Target: an SRPBCC family protein from Flavobacterium, possibly a single domain of it: MKVTSLQINSFTYSLLHKVNAKILEWDLEPLVGKALYSKHHSAGYLELKMYFDKQSEYSKNEIIWNIPDYPIAIETINYKLEIQDGLSAFIKYMSALRGESVYLTFEINDIAFDITSTMKRPFENATIYALISCFDKETIPFSEERIKGMKDTTAWLLERNELF

Starting binder, a 92-residue minibinder: SEEEKKVAKQMKKLEKLAKELEEKMEKYEKRVKKSGGGGISADLIRKVSILSRHYKKIMKKVEEANGKVSLDDESRYINLATKFAENLIELI

Computed backbone of the complex, before any changes:
Amino acid sequence: MKVTSLQINSFTYSLLHKVNAKILEWDLEPLVGKALYSKHHSAGYLELKMYFDKQSEYSKNEIIWNIPDYPIAIETINYKLEIQDGLSAFIKYMSALRGESVYLTFEINDIAFDITSTMKRPFENATIYALISCFDKETIPFSEERIKGMKDTTAWLLERNELF
Amino acid sequence: SEEEKKVAKQMKKLEKLAKELEEKMEKYEKRVKKSGGGGISADLIRKVSILSRHYKKIMKKVEEANGKVSLDDESRYINLATKFAENLIELI
């Protein structure tokens, strides 16, 4: 039984309430959001774009991964699963809020991670932060310098050491 | 040089953290063996095992770096080992 993951995410998911009105009024045009989640030695950053794709199969939700694979991260940070969980939870939240089925395409256009992350699900939290950022850019500020540092460390590791 | 002094300070910090981690890991391992793992989640045991393996690999790179790599690379290895140690100490 995985009760712990639901309890851990409750505070982050509650922040969606701040953008309820904008979610209700959203006409499904493309929105871009990006965010860094960083707490207790866990960090994840992502940028996403979301919209209703009139040209896709009309009754499904879809994730497009516009990023390279990062096998160095998967053993320690299952970022794809974490992002999928956050997006799935948002679809359920938005569907309940609007009272109708919701079908969206999500493009994952950038990520950064800290390979030393230990607990918390940094990408699940960052996904919710990025979704909020689609509707309100000022809610959760972050440092671009820190994102660059995380990417520089990862690139350095990939070039010099097959650590993982 | 300034770079050599920076690396020496980093190494002193890492040596202190490595000793602390060794002591805490010993206590952690006793807790895991005593309970058969039942009092500690399987997910936590898995995560500690993975991070410990990564920490040991980076520490080996720190030990091998002496005189064989640039001071910048040595500093990066030491910093990464330090972050793994700090995070492991927090986790257990």

Every structure and outcome below is computed; no assay stands behind any of it.

## Mutant 1: H54L

The starting design is the first parent. The edit replaces H54, in the binder's helix 2, with leucine. In the parent, H54 hydrogen-bonds to the target's T76 and rests against the target's F164.

Predicted binding is unchanged, and the parent stays. L54 still covers target F164 but no longer bonds to T76. The likely reading is that contact with the F164 ring matters about as much as the lost polar bond, since leucine is greasy enough to keep it.

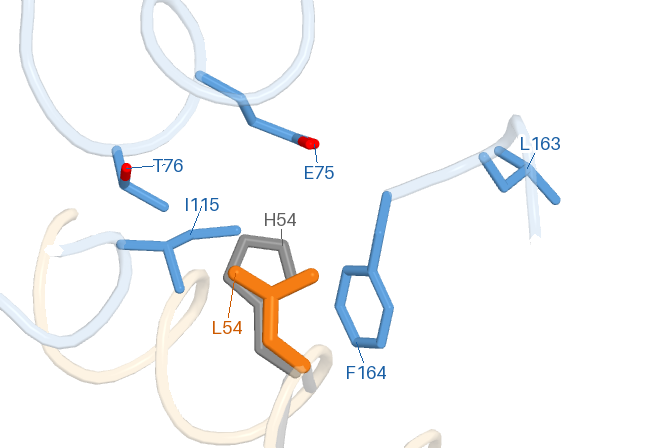
H54L beside target residues T76, I115 and F164, with the old side chain in gray, the new one in orange and the target in blue. Here and below, any dashes link polar atoms that lie close in one sampled model; the description keeps to bonds found in a majority of the models.

## Mutant 2: K47D

This edit swaps a positive side chain for a shorter, negative one. K47, in helix 2, hydrogen-bonds to the backbone of target T76 and T118 and lies against T118.

Predicted affinity rises, and K47D becomes part of the parent. D47 now sits against target M119, and binder Y77, in helix 3, picks up a hydrogen bond and packing with target E162. A plausible reason is charge: target K120 and R121 lie just past M119 in the chain, and an acid should suit that neighborhood better than a lysine.

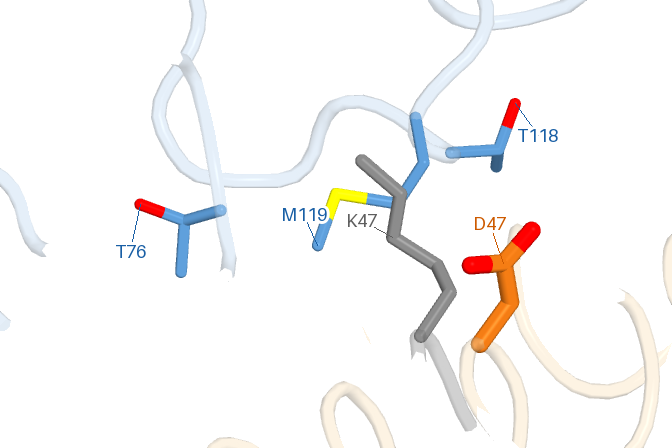
K47D beside target residues T76, T118 and M119.

## Mutant 3: I58E and R76K

Two edits come together. I58, in helix 2, lies against target F164; R76, in helix 3, lies against target W156.

The mutant underperforms the parent by a wide margin in silico, so neither edit is kept. E58 has no steady partner on the target, while K76 still reaches W156. Binder Y77 and F84 also lose their contacts with E162 and F164. A charged side chain is probably a poor replacement for a greasy one beside F164, but this mutant cannot separate that cost from any cost of R76K.

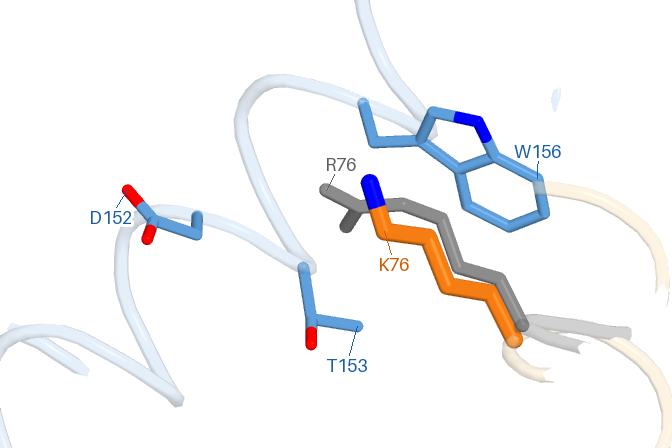
R76K beside target residues D152, T153 and W156.

## Mutant 4: H54K and Y77D

H54 now touches target T76 and F164. Y77 lies against W156 and E162 and hydrogen-bonds to both R160 and E162. The edits put lysine at 54 and aspartate at 77.

Predicted binding is much weaker, and the parent stands. K54 keeps only F164. D77 keeps W156 and forms a salt bridge with target R160, yet binder L51, I58 and D73 lose contacts with T118, F164 and W156, and binder K61 ends up near the like-charged R160. Perhaps one new salt bridge cannot repay the loss of a large aromatic side chain, though the two edits remain entangled.

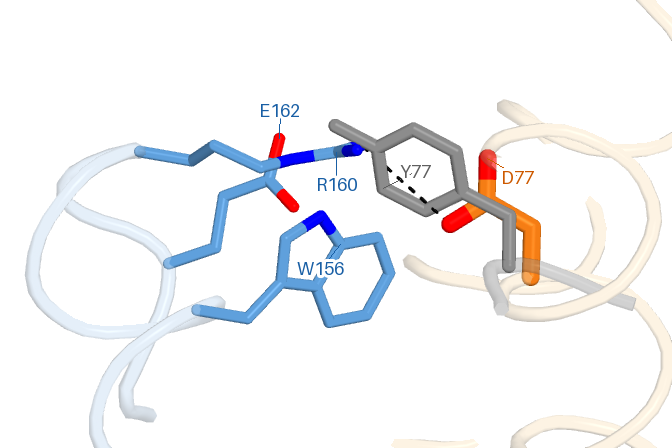
Y77D beside target residues W156, R160 and E162.

## Mutant 5: F84I

F84, in helix 3, fills space against target I115, T116 and F164. The edit trades its ring for a smaller, branched isoleucine.

Predicted affinity holds level, so the parent does not change. The binder shifts on the target, and I84 touches only T116. D47 gains a hydrogen bond to the backbone of K120, and H54 gains one to the backbone of I115. L51 moves from T118 to T116, I50 leaves E75, and N87 loses its hydrogen bond to T116. The gains and losses may simply offset each other.

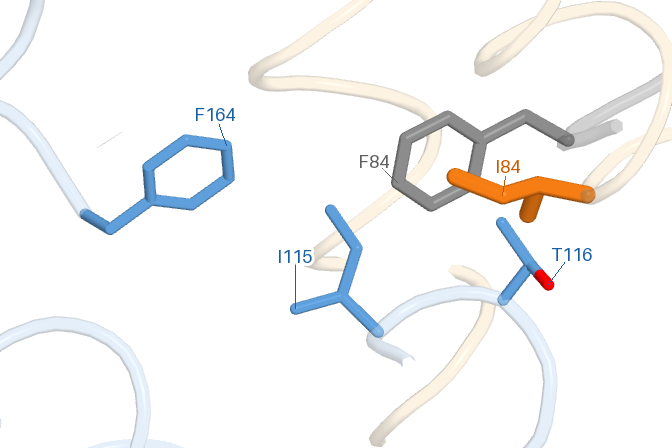
F84I beside target residues I115, T116 and F164.

## Mutant 6: R76V

R76 lies along target W156, and here it is edited alone, to valine.

Predicted affinity falls steeply; the parent is retained. V76 still touches W156, so the contact is not lost outright, but I50 lets go of E75 and Y77 lets go of E162. The probable cause is size: valine is much shorter than arginine and can cover less of the broad tryptophan.

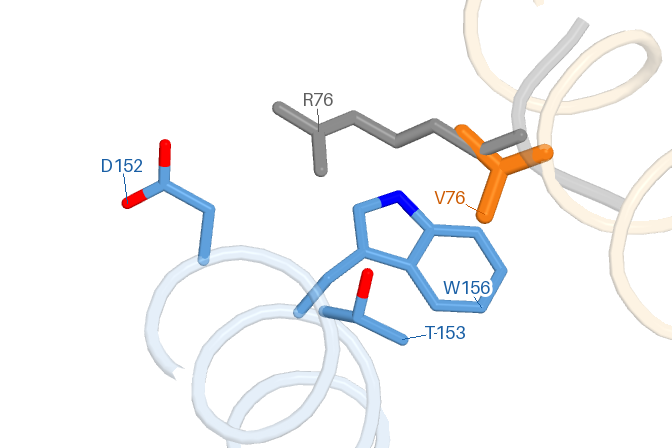
R76V beside target residues D152, T153 and W156.

## Mutant 7: R53Y and F84W

R53, in helix 2, forms a salt bridge with target E75. F84 contacts I115, T116 and F164. The edits make both positions aromatic, with tyrosine at 53 and tryptophan at 84.

Predicted binding is reduced, and the parent carries on. Y53 finds no steady partner, W84 keeps I115 and T116 but not F164, and I58 also loses F164. Tyrosine has no positive charge to offer E75, which may explain part of the drop; how much belongs to W84 is unresolved.

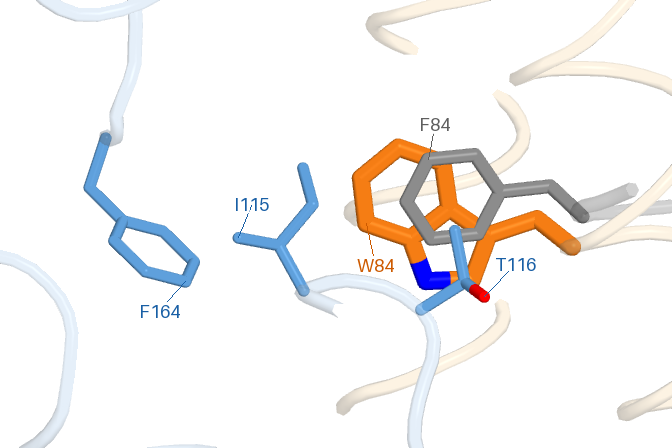
F84W beside target residues I115, T116 and F164.

## Mutant 8: H54L and Y77L

H54L returns, now on the K47D parent and paired with a leucine at 77. H54 touches T76 and F164; Y77 touches W156 and E162 and hydrogen-bonds to R160 and E162.

In silico the pair underperforms badly, and the parent remains. L54 keeps T76, and L77 keeps only W156. The pose shifts: L91 reaches M119, while I50, L51 and F84 lose E75, T118 and F164. Because H54L alone makes no difference on the earlier parent, suspicion falls on Y77L, whose side chain cannot hydrogen-bond.

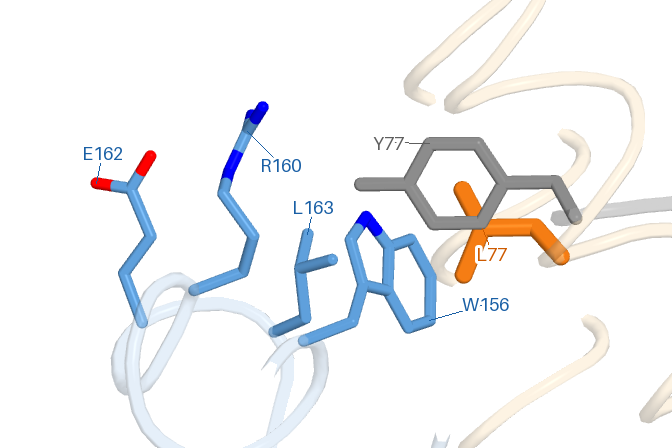
Y77L beside target residues W156, R160 and E162.

## Mutant 9: F84I and L91E

F84I also returns, this time with L91E near the end of helix 3. F84 contacts I115, T116 and F164, whereas L91 has no steady contact.

Predicted binding is stronger, and both edits enter the parent. I84 touches T116. E91 hydrogen-bonds to target H41, lies against H41 and M119, and forms a salt bridge with K120. D47 bonds to the backbone of K120, and L51 trades T118 for T116 and M119, while I50 and R53 lose E75. F84I alone leaves this same parent level, so the gain probably depends on L91E, which sets a negative charge beside a positive one.

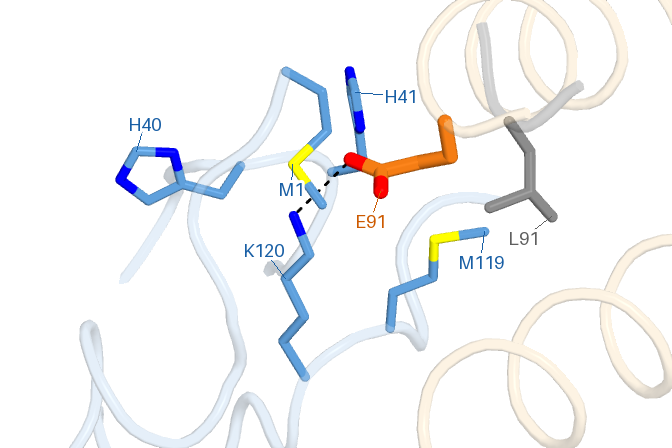
L91E beside target residues H40, H41, M119 and K120.

## Mutant 10: I50V and Y77P

I50, in helix 2, now sits against target T76. Y77 contacts W156 and E162, with a hydrogen bond to E162. The edits shorten 50 to valine and put proline at 77.

Predicted affinity decreases sharply, and neither edit is carried forward. V50 moves to M119, and P77 retains only W156. D47 gains a salt bridge with K120, but L51 loses M119. Proline disfavors the middle of a helix, which is the likeliest trouble here, although I50V is not tested alone.

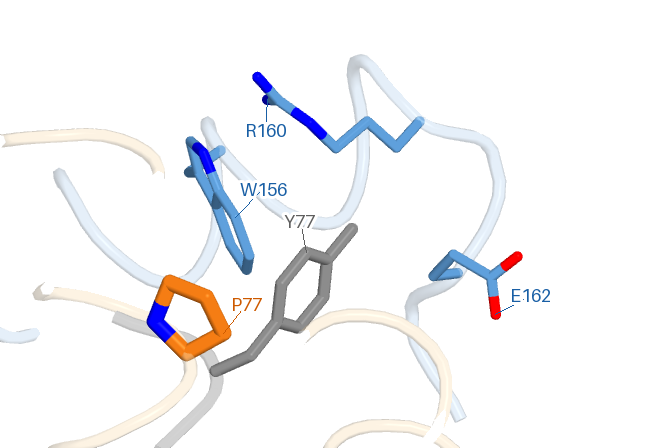
Y77P beside target residues W156, R160 and E162.

## Mutant 11: K83Y and E91I

K83, in helix 3, lies against target T116. E91 holds H41, M119 and K120 as described above. The edits bring in tyrosine at 83 and isoleucine at 91.

Predicted binding is far weaker, and the parent is kept. Y83 stays on T116 and adds a hydrogen bond to D114, but I91 has only a faint contact with H41. The pose shifts, R53 regains its salt bridge with E75, and I50 loses T76. Isoleucine cannot pair with K120's charge, a likely part of the cost; the share due to K83Y is unknown.

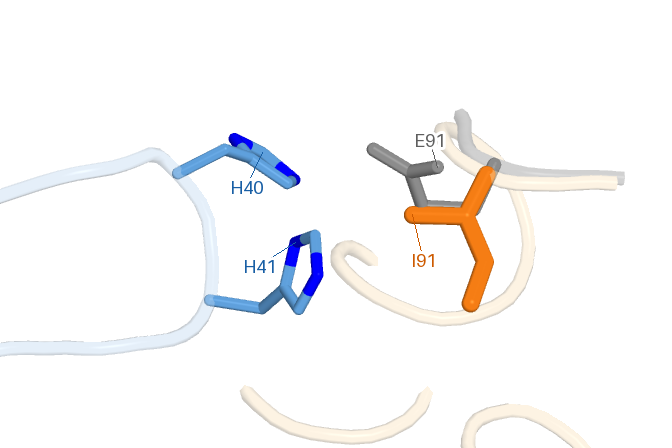
E91I beside target residues H40 and H41, with the old binder laid onto the new pose.

## Mutant 12: E74R and I92L

E74, in helix 3, and I92, at the chain's end, have no steady contact with the target. One edit reverses a charge; the other exchanges two greasy side chains of similar size.

The mutant outperforms the parent in silico and replaces it. R74 and L92 still touch nothing on the target. Elsewhere, I50 reaches T118 and R53 reaches T76, while R46 sits close to the like-charged target R121. These small changes do not explain the gain, nor can it be assigned to either edit.

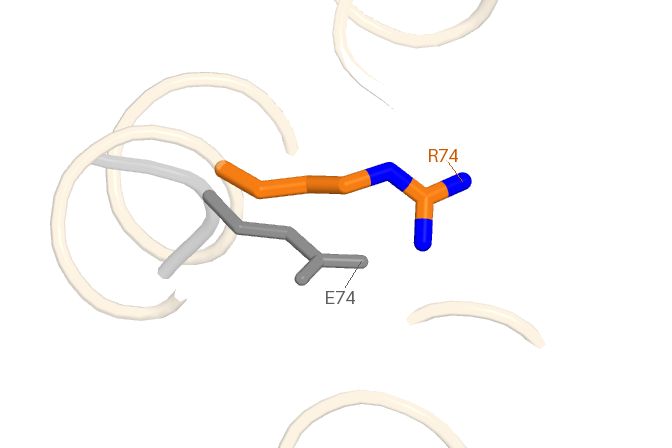
E74R, with no target residue close enough to be drawn.

## Mutant 13: K57I and D73T

K57, in helix 2, lies against target F164. D73, at helix 3, contacts and hydrogen-bonds to W156 and forms a salt bridge with R160. The edits remove both charges.

Predicted binding is unchanged, and the parent stays. I57 settles against L163, and T73 keeps W156 but gives up the bond and the salt bridge. Greasy contact at 57 may compensate for what is lost at 73, but only separate edits could show it.

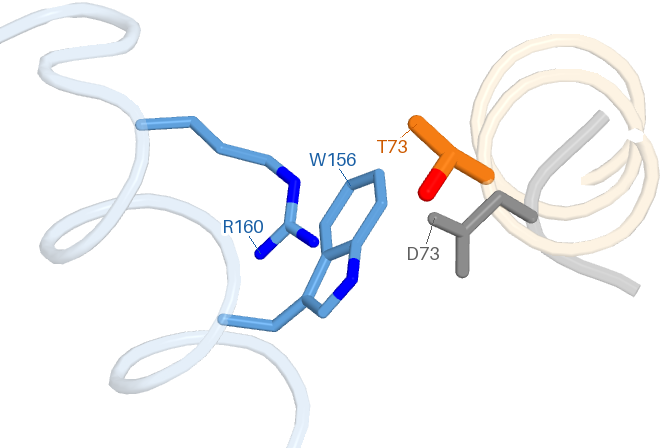
D73T beside target residues W156 and R160.

## Mutant 14: L51N and Y77F

L51, in helix 2, nestles against target T116, T118 and M119. Y77 contacts W156 and hydrogen-bonds to E162. The edits make 51 polar and strip the hydroxyl from 77.

Predicted affinity falls, so the parent holds. N51 gains a hydrogen bond to T118 and keeps M119; F77 keeps W156 but loses E162. L88 reaches M119, and I50 leaves T118. Phenylalanine has no group to bond with E162, a plausible cost that cannot be separated from the loss of leucine's greasy surface.

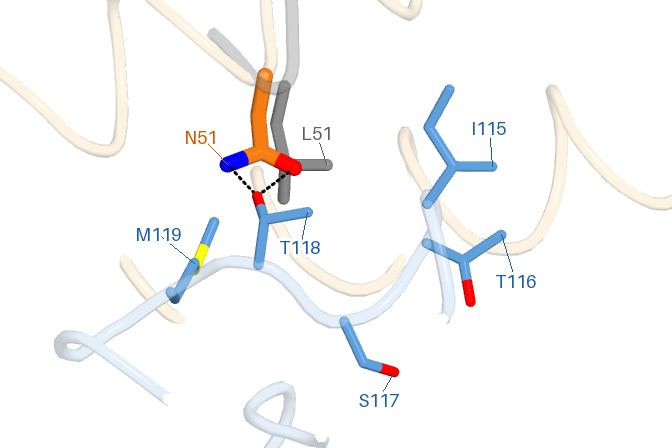
L51N beside target residues T116, T118 and M119.

## Mutant 15: R76V

The valine edit at 76 is repeated on the newer parent, where R76 again lies against W156.

Once more, predicted binding is greatly reduced, and the parent survives. V76 touches W156, D47 exchanges its backbone bond at K120 for a salt bridge, and I50 moves from T118 to M119. With the same result on two parents, the shorter side chain's poorer cover of W156 remains the simplest explanation.

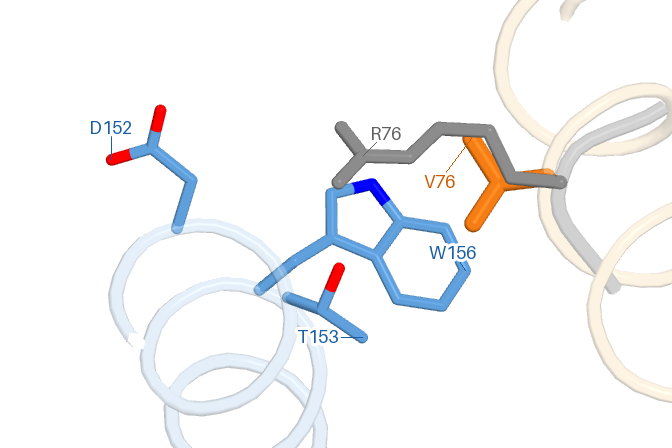
R76V on the newer parent, beside target residues D152, T153 and W156.

## Mutant 16: K61L and E91L

K61, in helix 2, touches target E162 and forms a salt bridge with it. E91 now rests against H41 and M119. Both edits install leucine.

The mutant underperforms heavily in silico and is dropped. L61 still touches E162 and L91 still touches H41, but D47 loses its bond at K120 and I50 loses T76. Leucine cannot answer E162's charge, which probably hurts, though the loss of the acid at 91 may matter as well.

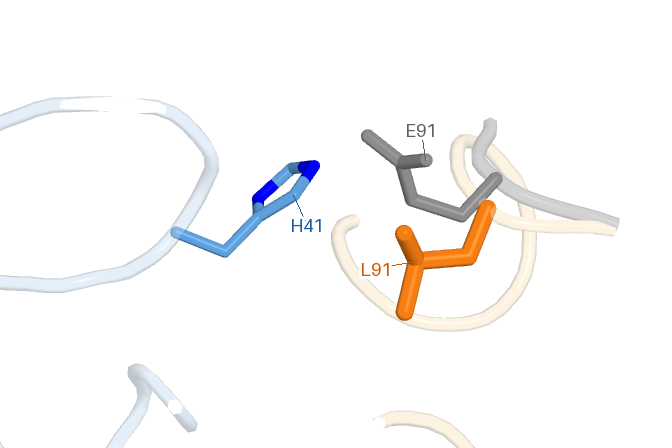
E91L beside target residue H41, with the old binder laid onto the new pose.

## Mutant 17: L51H and Y77F

Y77F is tried again, with histidine rather than asparagine at 51. The old contacts are the same: L51 on T116, T118 and M119, and Y77 on W156 and E162.

Predicted affinity drops by a large amount, and the parent is untouched. H51 hydrogen-bonds to T118 and to its backbone, yet I50, R53 and H54 lose T118, T76 and I77. F77 again keeps only W156. The added polar bonds apparently do not make up for the greasy contact lost at 51 and the hydroxyl lost at 77.

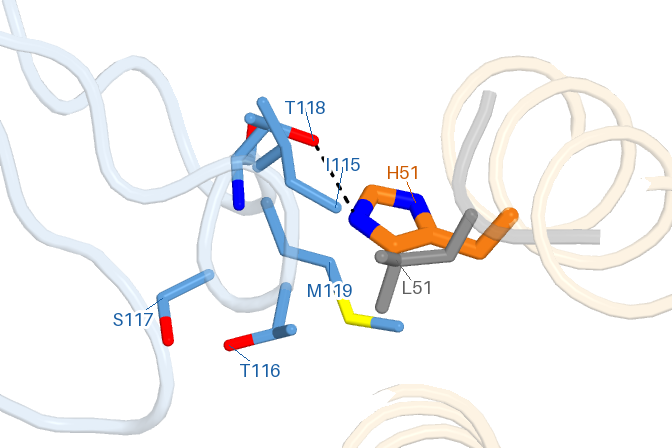
L51H beside target residues T116, T118 and M119.

## Mutant 18: D47Y and K57R

D47 lies against target M119 and hydrogen-bonds to the backbone of K120; K57 lies against F164. The edits put tyrosine at 47 and arginine at 57.

Predicted binding is weaker, and the parent is not replaced. Y47 touches H41, T118 and M119 and bonds to the backbone of T116, and R57 stays on F164. I50 and L51, however, lose T118 and M119. More contact at 47 does not help here, perhaps because the negative charge near K120 and R121 is gone.

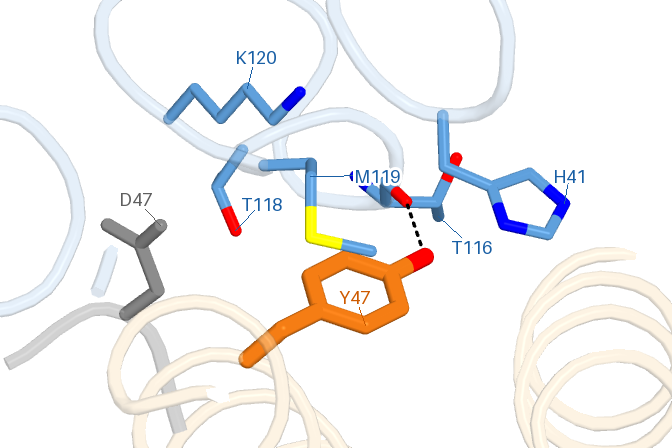
D47Y beside target residues H41, T118, M119 and K120.

## The final design

The overall best is the parent set by mutant 12, carrying K47D, E74R, F84I, L91E and I92L. Its predicted binding is far stronger than the starting design's: SEEEKKVAKQMKKLEKLAKELEEKMEKYEKRVKKSGGGGISADLIRDVSILSRHYKKIMKKVEEANGKVSLDDRSRYINLATKIAENLIEEL

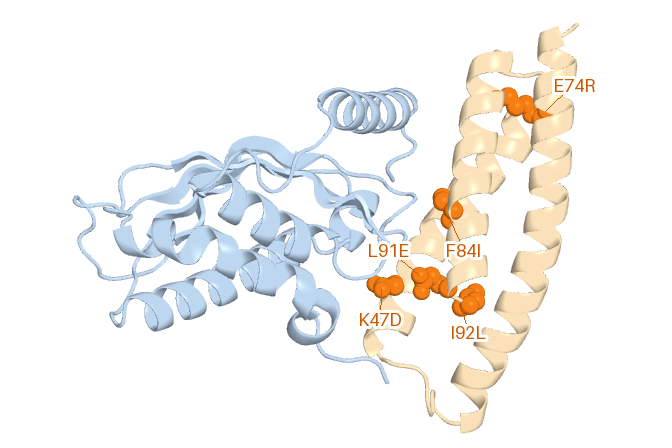
The whole final complex, with the target in pale blue, the binder in pale orange and the side chains that differ from the start as orange spheres.

## What this target wants from a binder

The predictions favor a helix 3 that holds target W156 firmly. Position 76 gives the clearest lesson: arginine is preferred, and valine costs heavily on two parents. At 77 they favor tyrosine, which covers W156 and bonds to E162. Every mutant that replaces it does worse, though always alongside another edit.

Around H41, M119 and K120, the predictions favor acids. Aspartate at 47 beats lysine on its own, and glutamate at 91 appears to carry the gain it shares with F84I. Greasy replacements at 91 accompany large losses.

Helix 2 seems to want greasy side chains at 51, facing T116, T118 and M119, and at 58, near F164 and I115; polar or charged replacements there come with losses, but never alone. A lysine at 61, paired with E162, also looks worth keeping.

Some positions are more forgiving. H54 accepts leucine and F84 accepts isoleucine without a predicted change, and the joint edit of K57 and D73 is level too. N87 and E90 both reach H41 in the final design but are never varied, so their worth is untested. The benefit of E74R with I92L is a reminder that predicted gains can arise where the contacts offer no explanation.

The things to avoid are a short side chain at 76, proline at 77, and trading greasy contact or well-placed charge for a few extra hydrogen bonds.